# Side-chain replacements in a nanobody designed against an agglutinin C-terminal domain-containing protein

The target was an agglutinin C-terminal domain-containing protein, possibly a single domain of it. Its modelled binding site combined a helical surface with neighbouring strands and loops.

Target sequence: MNHLNFFINNFIKKDKKQRYHFLINGKWPKFANNIKHLDKHLNHHCVRIDNNAFEKFTQIIKHYTIKSGYYYDAYTNGMEISTHCLNNIHNDSLLICPDNNIAFYFHHDNWIWFCQIKP

Starting nanobody (VHH): EVQLVESGGGLVQPGGSLRLSCAASGFTRSQVGVGWFRQAPGQEREFVALISLVLGEADYSDSARGRFTISRDNAKNTVYLQMNSLKPEDTGVYFCAASSLMNSRRPEDYDYWGQGTQVTVSS

Co-folded model of the target and the binder:
Amino acid sequence: MNHLNFFINNFIKKDKKQRYHFLINGKWPKFANNIKHLDKHLNHHCVRIDNNAFEKFTQIIKHYTIKSGYYYDAYTNGMEISTHCLNNIHNDSLLICPDNNIAFYFHHDNWIWFCQIKP
Amino acid sequence: EVQLVESGGGLVQPGGSLRLSCAASGFTRSQVGVGWFRQAPGQEREFVALISLVLGEADYSDSARGRFTISRDNAKNTVYLQMNSLKPEDTGVYFCAASSLMNSRRPEDYDYWGQGTQVTVSS
């Protein structure tokens, strides 16, 4: 199951979608090397959280009762992780929660981008 | 049943202030965003301000930033829009709206709407 298609279709700017679809259909390092640049290409469904970002992230997890997501970073291509084990999230990574229509981008400046659409 | 009732509109001189209230009832945990939109005659509804009920964070249109403040009173299930330094271009019907999204500026993402309150800014 390729949850990166869900992410690109819903949260990437229209003029960048074709580029990102190309990257995810290549070898993993091509997309992985671009995760650090995602903040420039997120669309209007995404908001940056930079004050108490991790605490606010956990409030969102609790509110929507998000139990798991698909985790992507430089070395991980879509591993399902439990939201009870969030201390292993690295910078420049994605947590995609497609059942909730939510995604999180963990930026290297310690921002968390929260992305959400209606079901 | 979700219901939203706006109040606090009126006639005010340029430079004046008004405080709009949005009394909410029947919210479930699904309603997590509240926004204010305005509509001038012949215009589409325009985003003014929003507040996330989960995060407590506010967002504003460029025209509202610095002049308007959105806030809420959790005890009364009421969201307020304090409007200062009002200009004639702020004239319109102001709507309170509720969404399942915390941070959308788009009217299309709001599922429940009040009937509106008129704000008129004229000398």

Numbering is sequential along each chain rather than following an antibody scheme, and residues belong to the nanobody unless assigned to the target. Of the nanobody's three binding loops, CDR1 initially met target His63, CDR2 lay against target Lys56, Ile60 and His63, and CDR3 reached across to the strands and target Lys118. All structures and outcomes here came from computation, not from measurement in an assay. Each step was compared with the baseline, the best design up to that point.

## Step 1: CDR1

Val32Thr was predicted to bind better and became the baseline. Both side chains rested against target His63. Threonine keeps valine's branched shape but adds a hydroxyl, which may suit this polar neighbour, although no new hydrogen bond appeared.

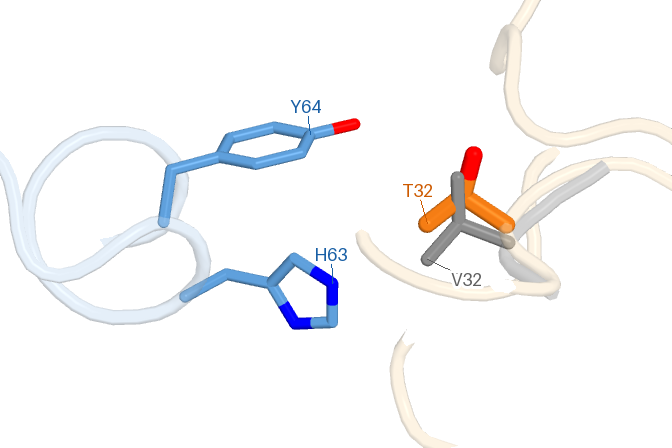
Val32Thr beside target His63 and Tyr64, with the old side chain gray, the new one orange and target residues blue. Throughout, dashed lines are the polar contacts of just the one model drawn; the text follows the consensus of the predictions, so the two can differ.

## Step 2: CDR2 and CDR3

Leu55Tyr + Ser100Glu came out far behind in the prediction and was dropped. Leu55 had nestled against target Lys56, Gln59 and Ile60, whereas Ser100 had only grazed the surface. The variant could not be placed reliably. Tyrosine may have been too bulky, but its effect was not isolated.

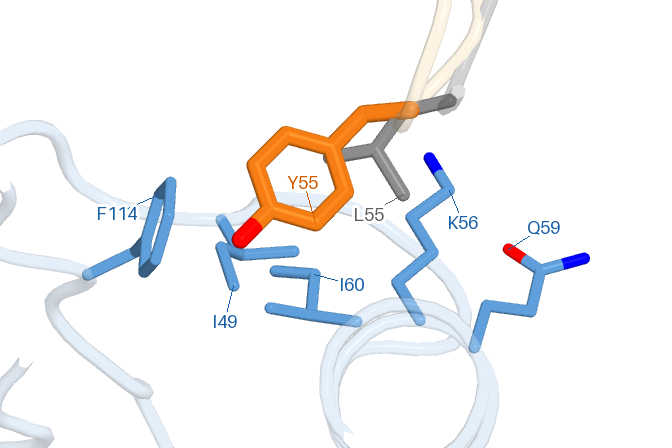
Leu55Tyr laid onto the earlier pose, with target Ile49, Lys56, Gln59, Ile60 and Phe114.

## Step 3: CDR1 and CDR3

With Thr32Val + Asn103Ser, predicted binding was weaker, so the baseline stood. Position 32 still met target His63, and position 103 still met target Val47. Undoing step 1 probably contributed, leaving serine's role uncertain.

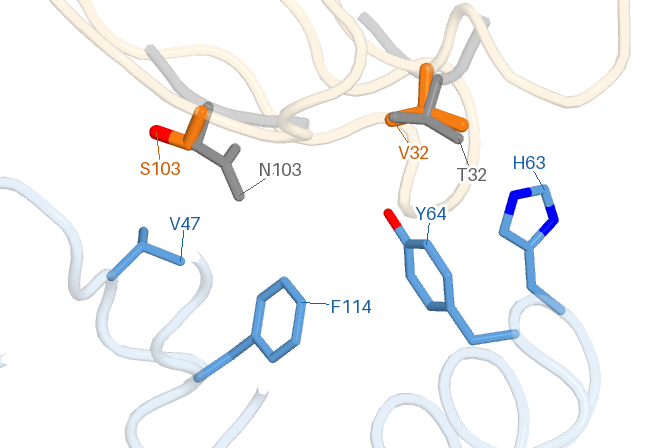
Thr32Val + Asn103Ser with target Val47, His63, Tyr64 and Phe114.

## Step 4: CDR1 and CDR3

Arg29His + Ser100Glu came out ahead in the prediction, and both replacements were kept. His29 preserved arginine's packing and backbone-mediated hydrogen bonds with target His63, while Glu100 remained peripheral, so the contacts did not explain the gain. Glu100's presence in an improved design suggested that Leu55Tyr had been the problem in step 2.

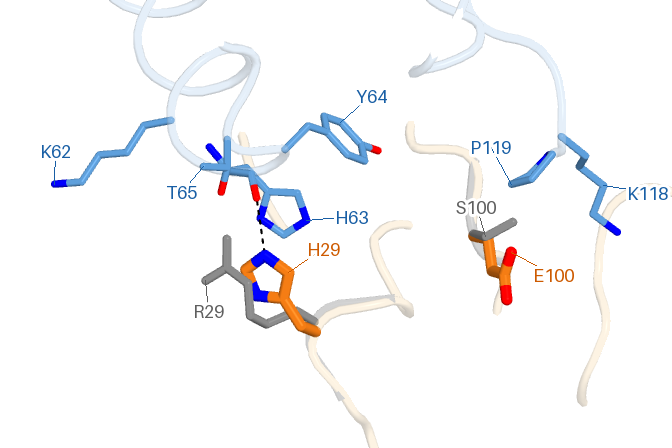
Arg29His + Ser100Glu with target His63, Tyr64, Lys118 and Pro119.

## Step 5: CDR1 and CDR3

His29Pro + Asp109Met + Asp111Arg was expected to hurt binding greatly and was discarded. In the baseline, His29 had hydrogen-bonded to target His63, while target Lys118 had received a backbone hydrogen bond from Asp109 and a salt bridge from Asp111. No dependable complex emerged for the variant. Proline's constrained backbone or repulsion between arginine and lysine could each have contributed.

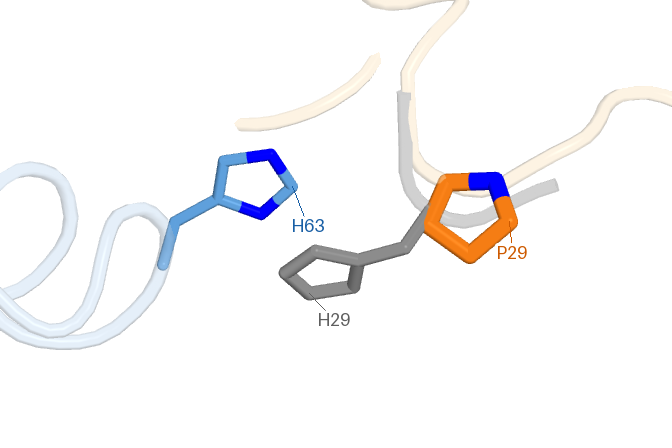
His29Pro beside target His63.

## Step 6: CDR2

Glu57Ser left predicted binding essentially unchanged and was not adopted. Glutamate's packing and salt bridge with target Lys56 gave way to a glancing contact. That charge pair apparently added little, as is common where water competes for both partners.

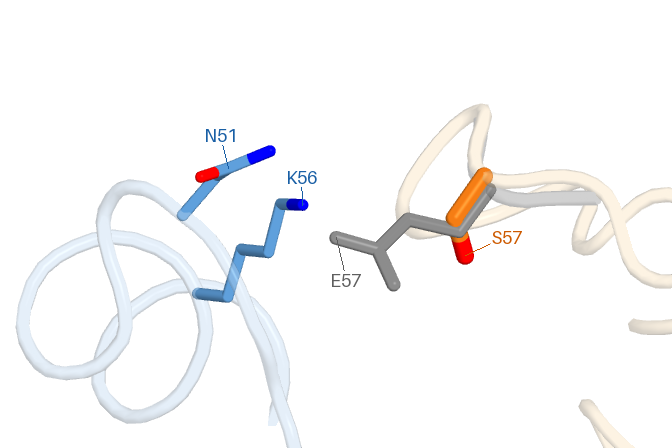
Glu57Ser with target Asn51 and Lys56.

## Step 7: CDR2

Leu55Gly made predicted binding far weaker and was rejected. Without leucine against target Lys56, Gln59 and Ile60, the nanobody's placement became uncertain. This single replacement marked Leu55 as important, probably for covering nonpolar helix surface, although glycine may also have loosened the loop.

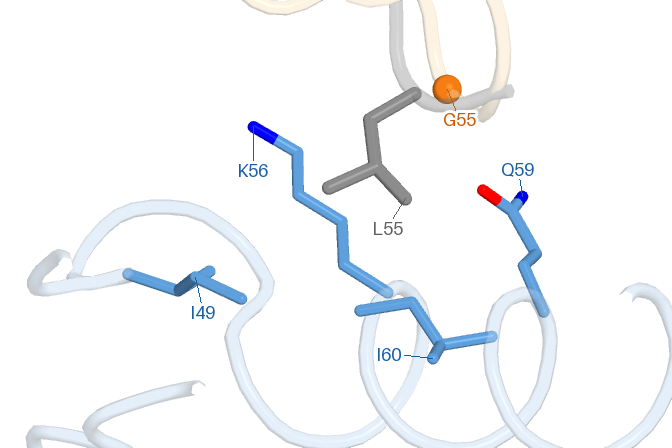
Leu55Gly with target Ile49, Lys56, Gln59 and Ile60.

## Step 8: CDR1 and CDR3

His29Lys + Asn103Phe + Arg106Lys strengthened predicted binding, and all three entered the baseline. Lys29 retained the contacts with target His63. Phe103 kept asparagine's contact with target Val47 and also reached target Phe114, while Lys106 stayed against target His44 without arginine's hydrogen bond. Fuller coverage of the hydrophobic strand patch was a plausible cause, though this step did not isolate it.

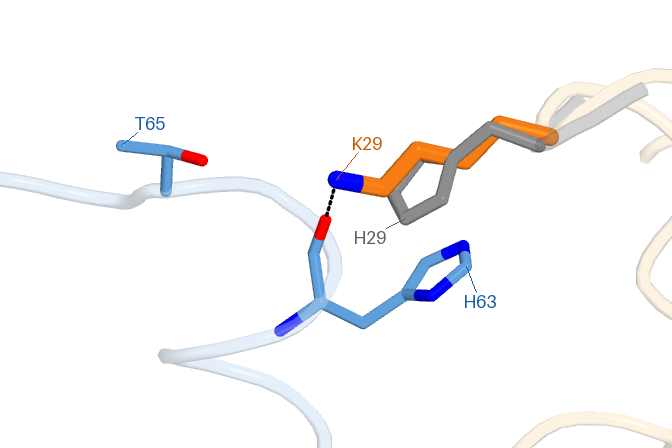
His29Lys with target His63 and Thr65.

## Step 9: CDR3

Phe103Leu + Lys106Ser was predicted to bind worse and was set aside. Leucine reached target Val47 but not target Phe114, and serine only brushed target His44. Both smaller side chains covered less surface, which a new contact between Met102 and target His63 apparently did not offset.

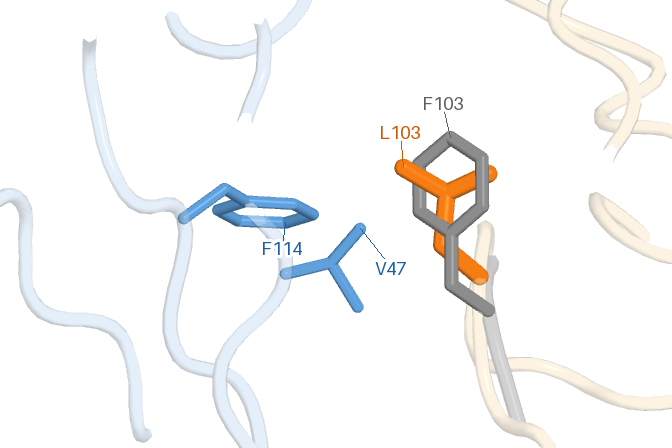
Phe103Leu with target Val47 and Phe114.

## Step 10: CDR3

Glu100Asp + Phe103Asn fell far behind in the prediction, leaving the baseline intact. Asp100 formed a salt bridge to target Lys118 that glutamate had lacked, but Asn103 retained only target Val47. As in step 9, the setback accompanied lost contact with target Phe114.

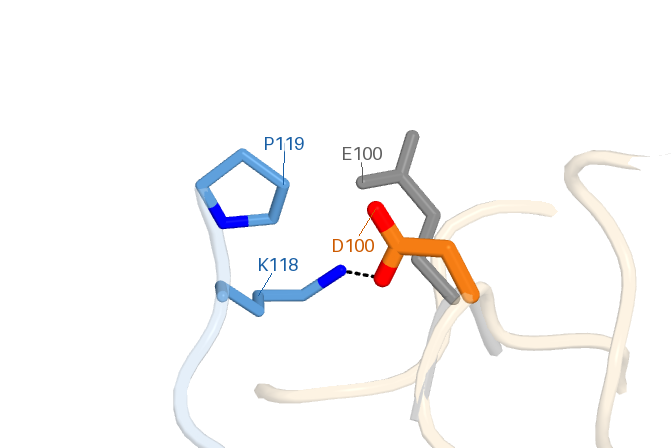
Glu100Asp with target Lys118 and Pro119.

## Step 11: CDR3

For Leu101Lys + Lys106Arg, predicted binding was weaker, and neither replacement was kept. Lys101 gained hydrogen bonds to target His45 and the backbone of target Gln116 but lost leucine's packing against target Ile117. Arg106 regained its hydrogen bond to target His44. The added polar contacts may have been worth less than leucine's nonpolar fit.

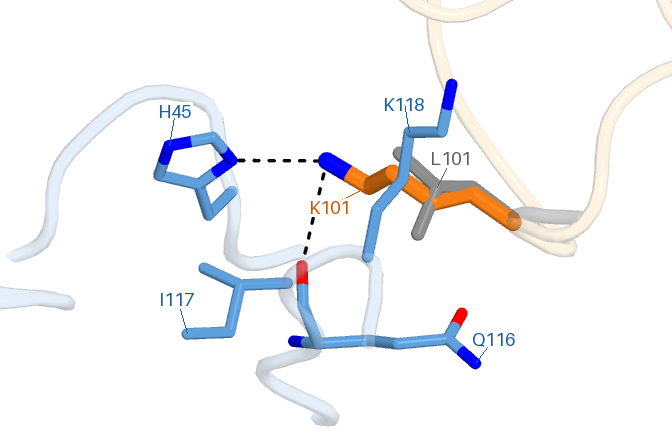
Leu101Lys with target His45, Gln116, Ile117 and Lys118.

## Step 12: CDR2 and CDR3

Val54Gln + Lys106Tyr + Asp109Tyr was predicted to bind far worse and was dropped. Positions 54 and 106 still met target His63 and His44, respectively. Tyr109 traded the backbone hydrogen bond to target Lys118 for packing against target His45 and Lys118. Target His63 gained a contact with Met102 but lost its bond to the Lys29 backbone, suggesting that the larger side chains had shifted the fit.

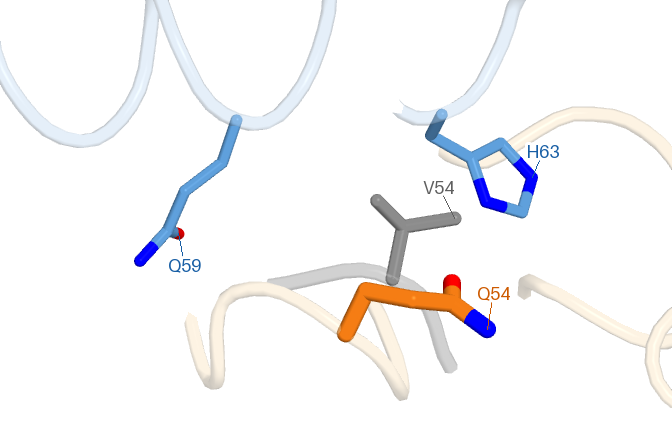
Val54Gln with target Gln59 and His63.

## Step 13: CDR2 and CDR3

Glu57Asp + Pro107Val was expected to help binding and was carried forward. Aspartate preserved the packing and salt bridge with target Lys56, while neither residue at 107 touched the target consistently. The contacts left the gain unexplained, though a shorter acid or a less constrained CDR3 might have contributed.

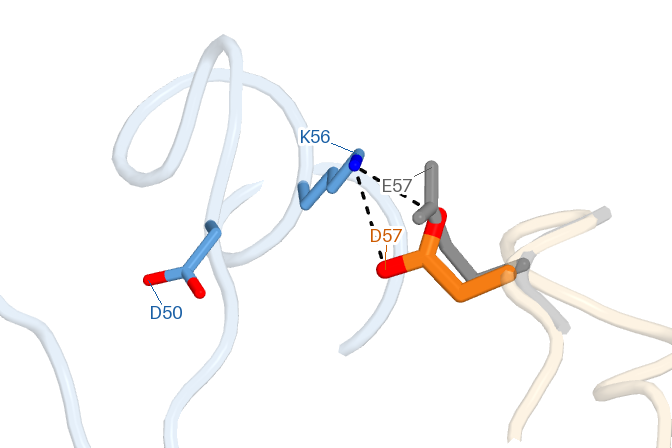
Glu57Asp with target Asp50 and Lys56.

## Step 14: CDR3

Leu101Glu weakened predicted binding sharply and was rejected. Glutamate still lay against target Gln116, Ile117 and Lys118 and added a hydrogen bond to that lysine's backbone. Contacts alone did not explain the loss, which may reflect the cost of stripping water from a charged group.

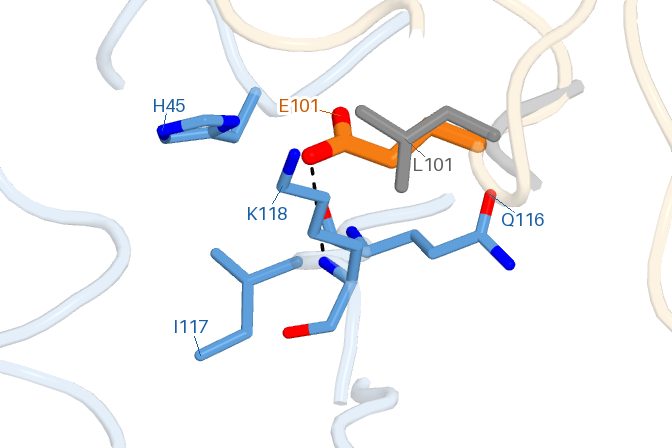
Leu101Glu with target His45, Gln116, Ile117 and Lys118.

## Step 15: CDR3

Glu100Asp + Lys106Arg came out about level in the prediction, so the baseline stayed. Asp100 remained peripheral, this time without a salt bridge, and Arg106 rested against target His44 as lysine had. This tolerance pointed to Phe103Asn and Leu101Lys as the likelier causes of the losses in steps 10 and 11.

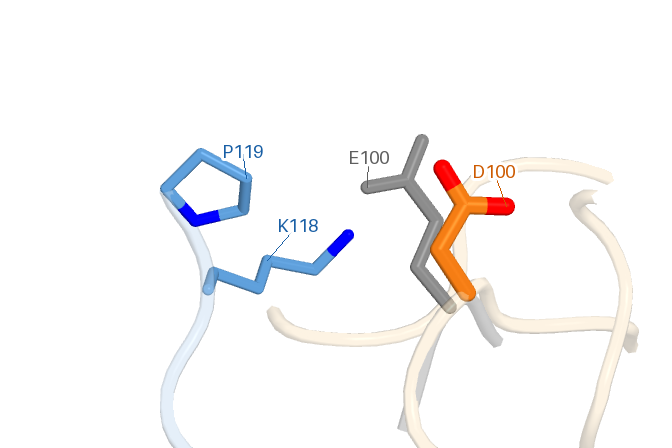
Glu100Asp near target Lys118 and Pro119.

## Step 16: CDR3

With Ser99Glu, predicted binding was much weaker, and serine was retained. Serine had grazed target Lys118, whereas glutamate made no lasting contact and the nanobody sat differently. Position 99 may need a small residue to preserve the loop's shape.

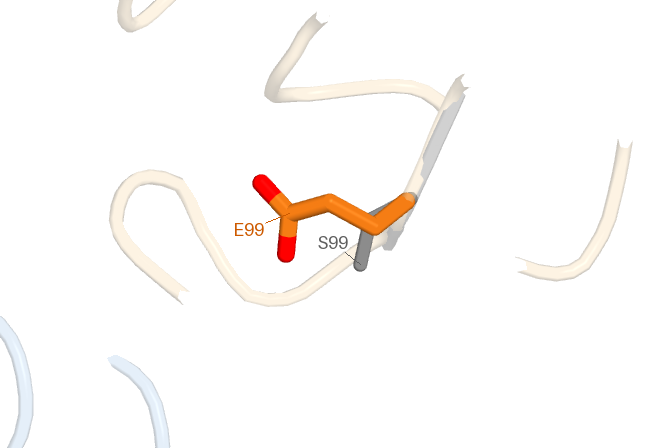
Ser99Glu with the old binder laid onto the new pose and no target residue close enough to draw.

## Step 17: CDR3

Leu101Asn was expected to hurt binding and was not kept. Asparagine held on to target Gln116 but lost target Ile117 and Lys118. Positive, negative and neutral polar replacements had now all trailed leucine, consistent with a nonpolar preference.

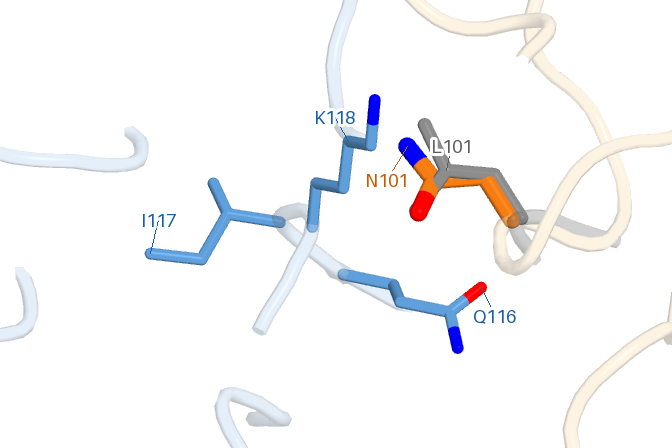
Leu101Asn with target Gln116, Ile117 and Lys118.

## The final design and what the predictions favored

The best design came from step 13 and was predicted to bind far better than the start, with a confidently modelled interface. It carried Arg29Lys + Val32Thr + Glu57Asp + Ser100Glu + Asn103Phe + Arg106Lys + Pro107Val.

Final nanobody: EVQLVESGGGLVQPGGSLRLSCAASGFTKSQTGVGWFRQAPGQEREFVALISLVLGDADYSDSARGRFTISRDNAKNTVYLQMNSLKPEDTGVYFCAASELMFSRKVEDYDYWGQGTQVTVSS

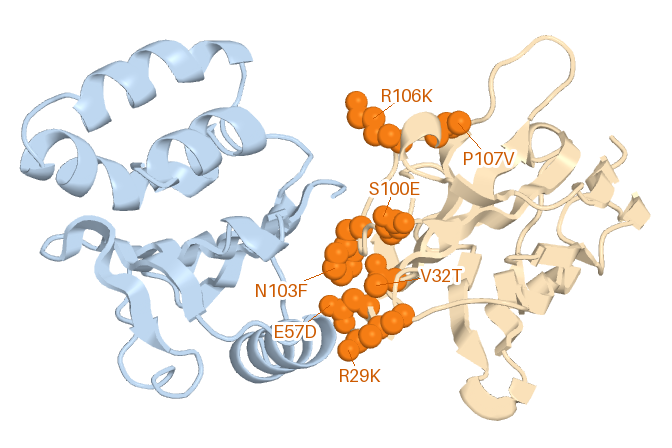
The final complex, with the target pale blue, the nanobody pale orange and side chains that differ from the start as orange spheres.

The predictions favored a hydrophobic core: Leu55 against the helix at target Ile60, Leu101 along target Gln116 to Lys118, and aromatic Phe103 spanning target Val47 and Phe114. Met102 bridged target Ile60, Tyr64 and Phe114 but was never varied.

Around this core, the favored design placed Lys29, Val54 and the small, polar Thr32 against target His63, a long basic side chain at 106 against target His44, and Asp109 and Asp111 at target Lys118. Asp57 paired with target Lys56, although a salt bridge there had earlier seemed dispensable.

The predictions argued against glycine and probably tyrosine at 55, polar residues at 101, glutamate at 99 and, less directly, smaller residues in place of Phe103. Extra hydrogen bonds or salt bridges did not rescue variants that gave up a core hydrophobic side chain.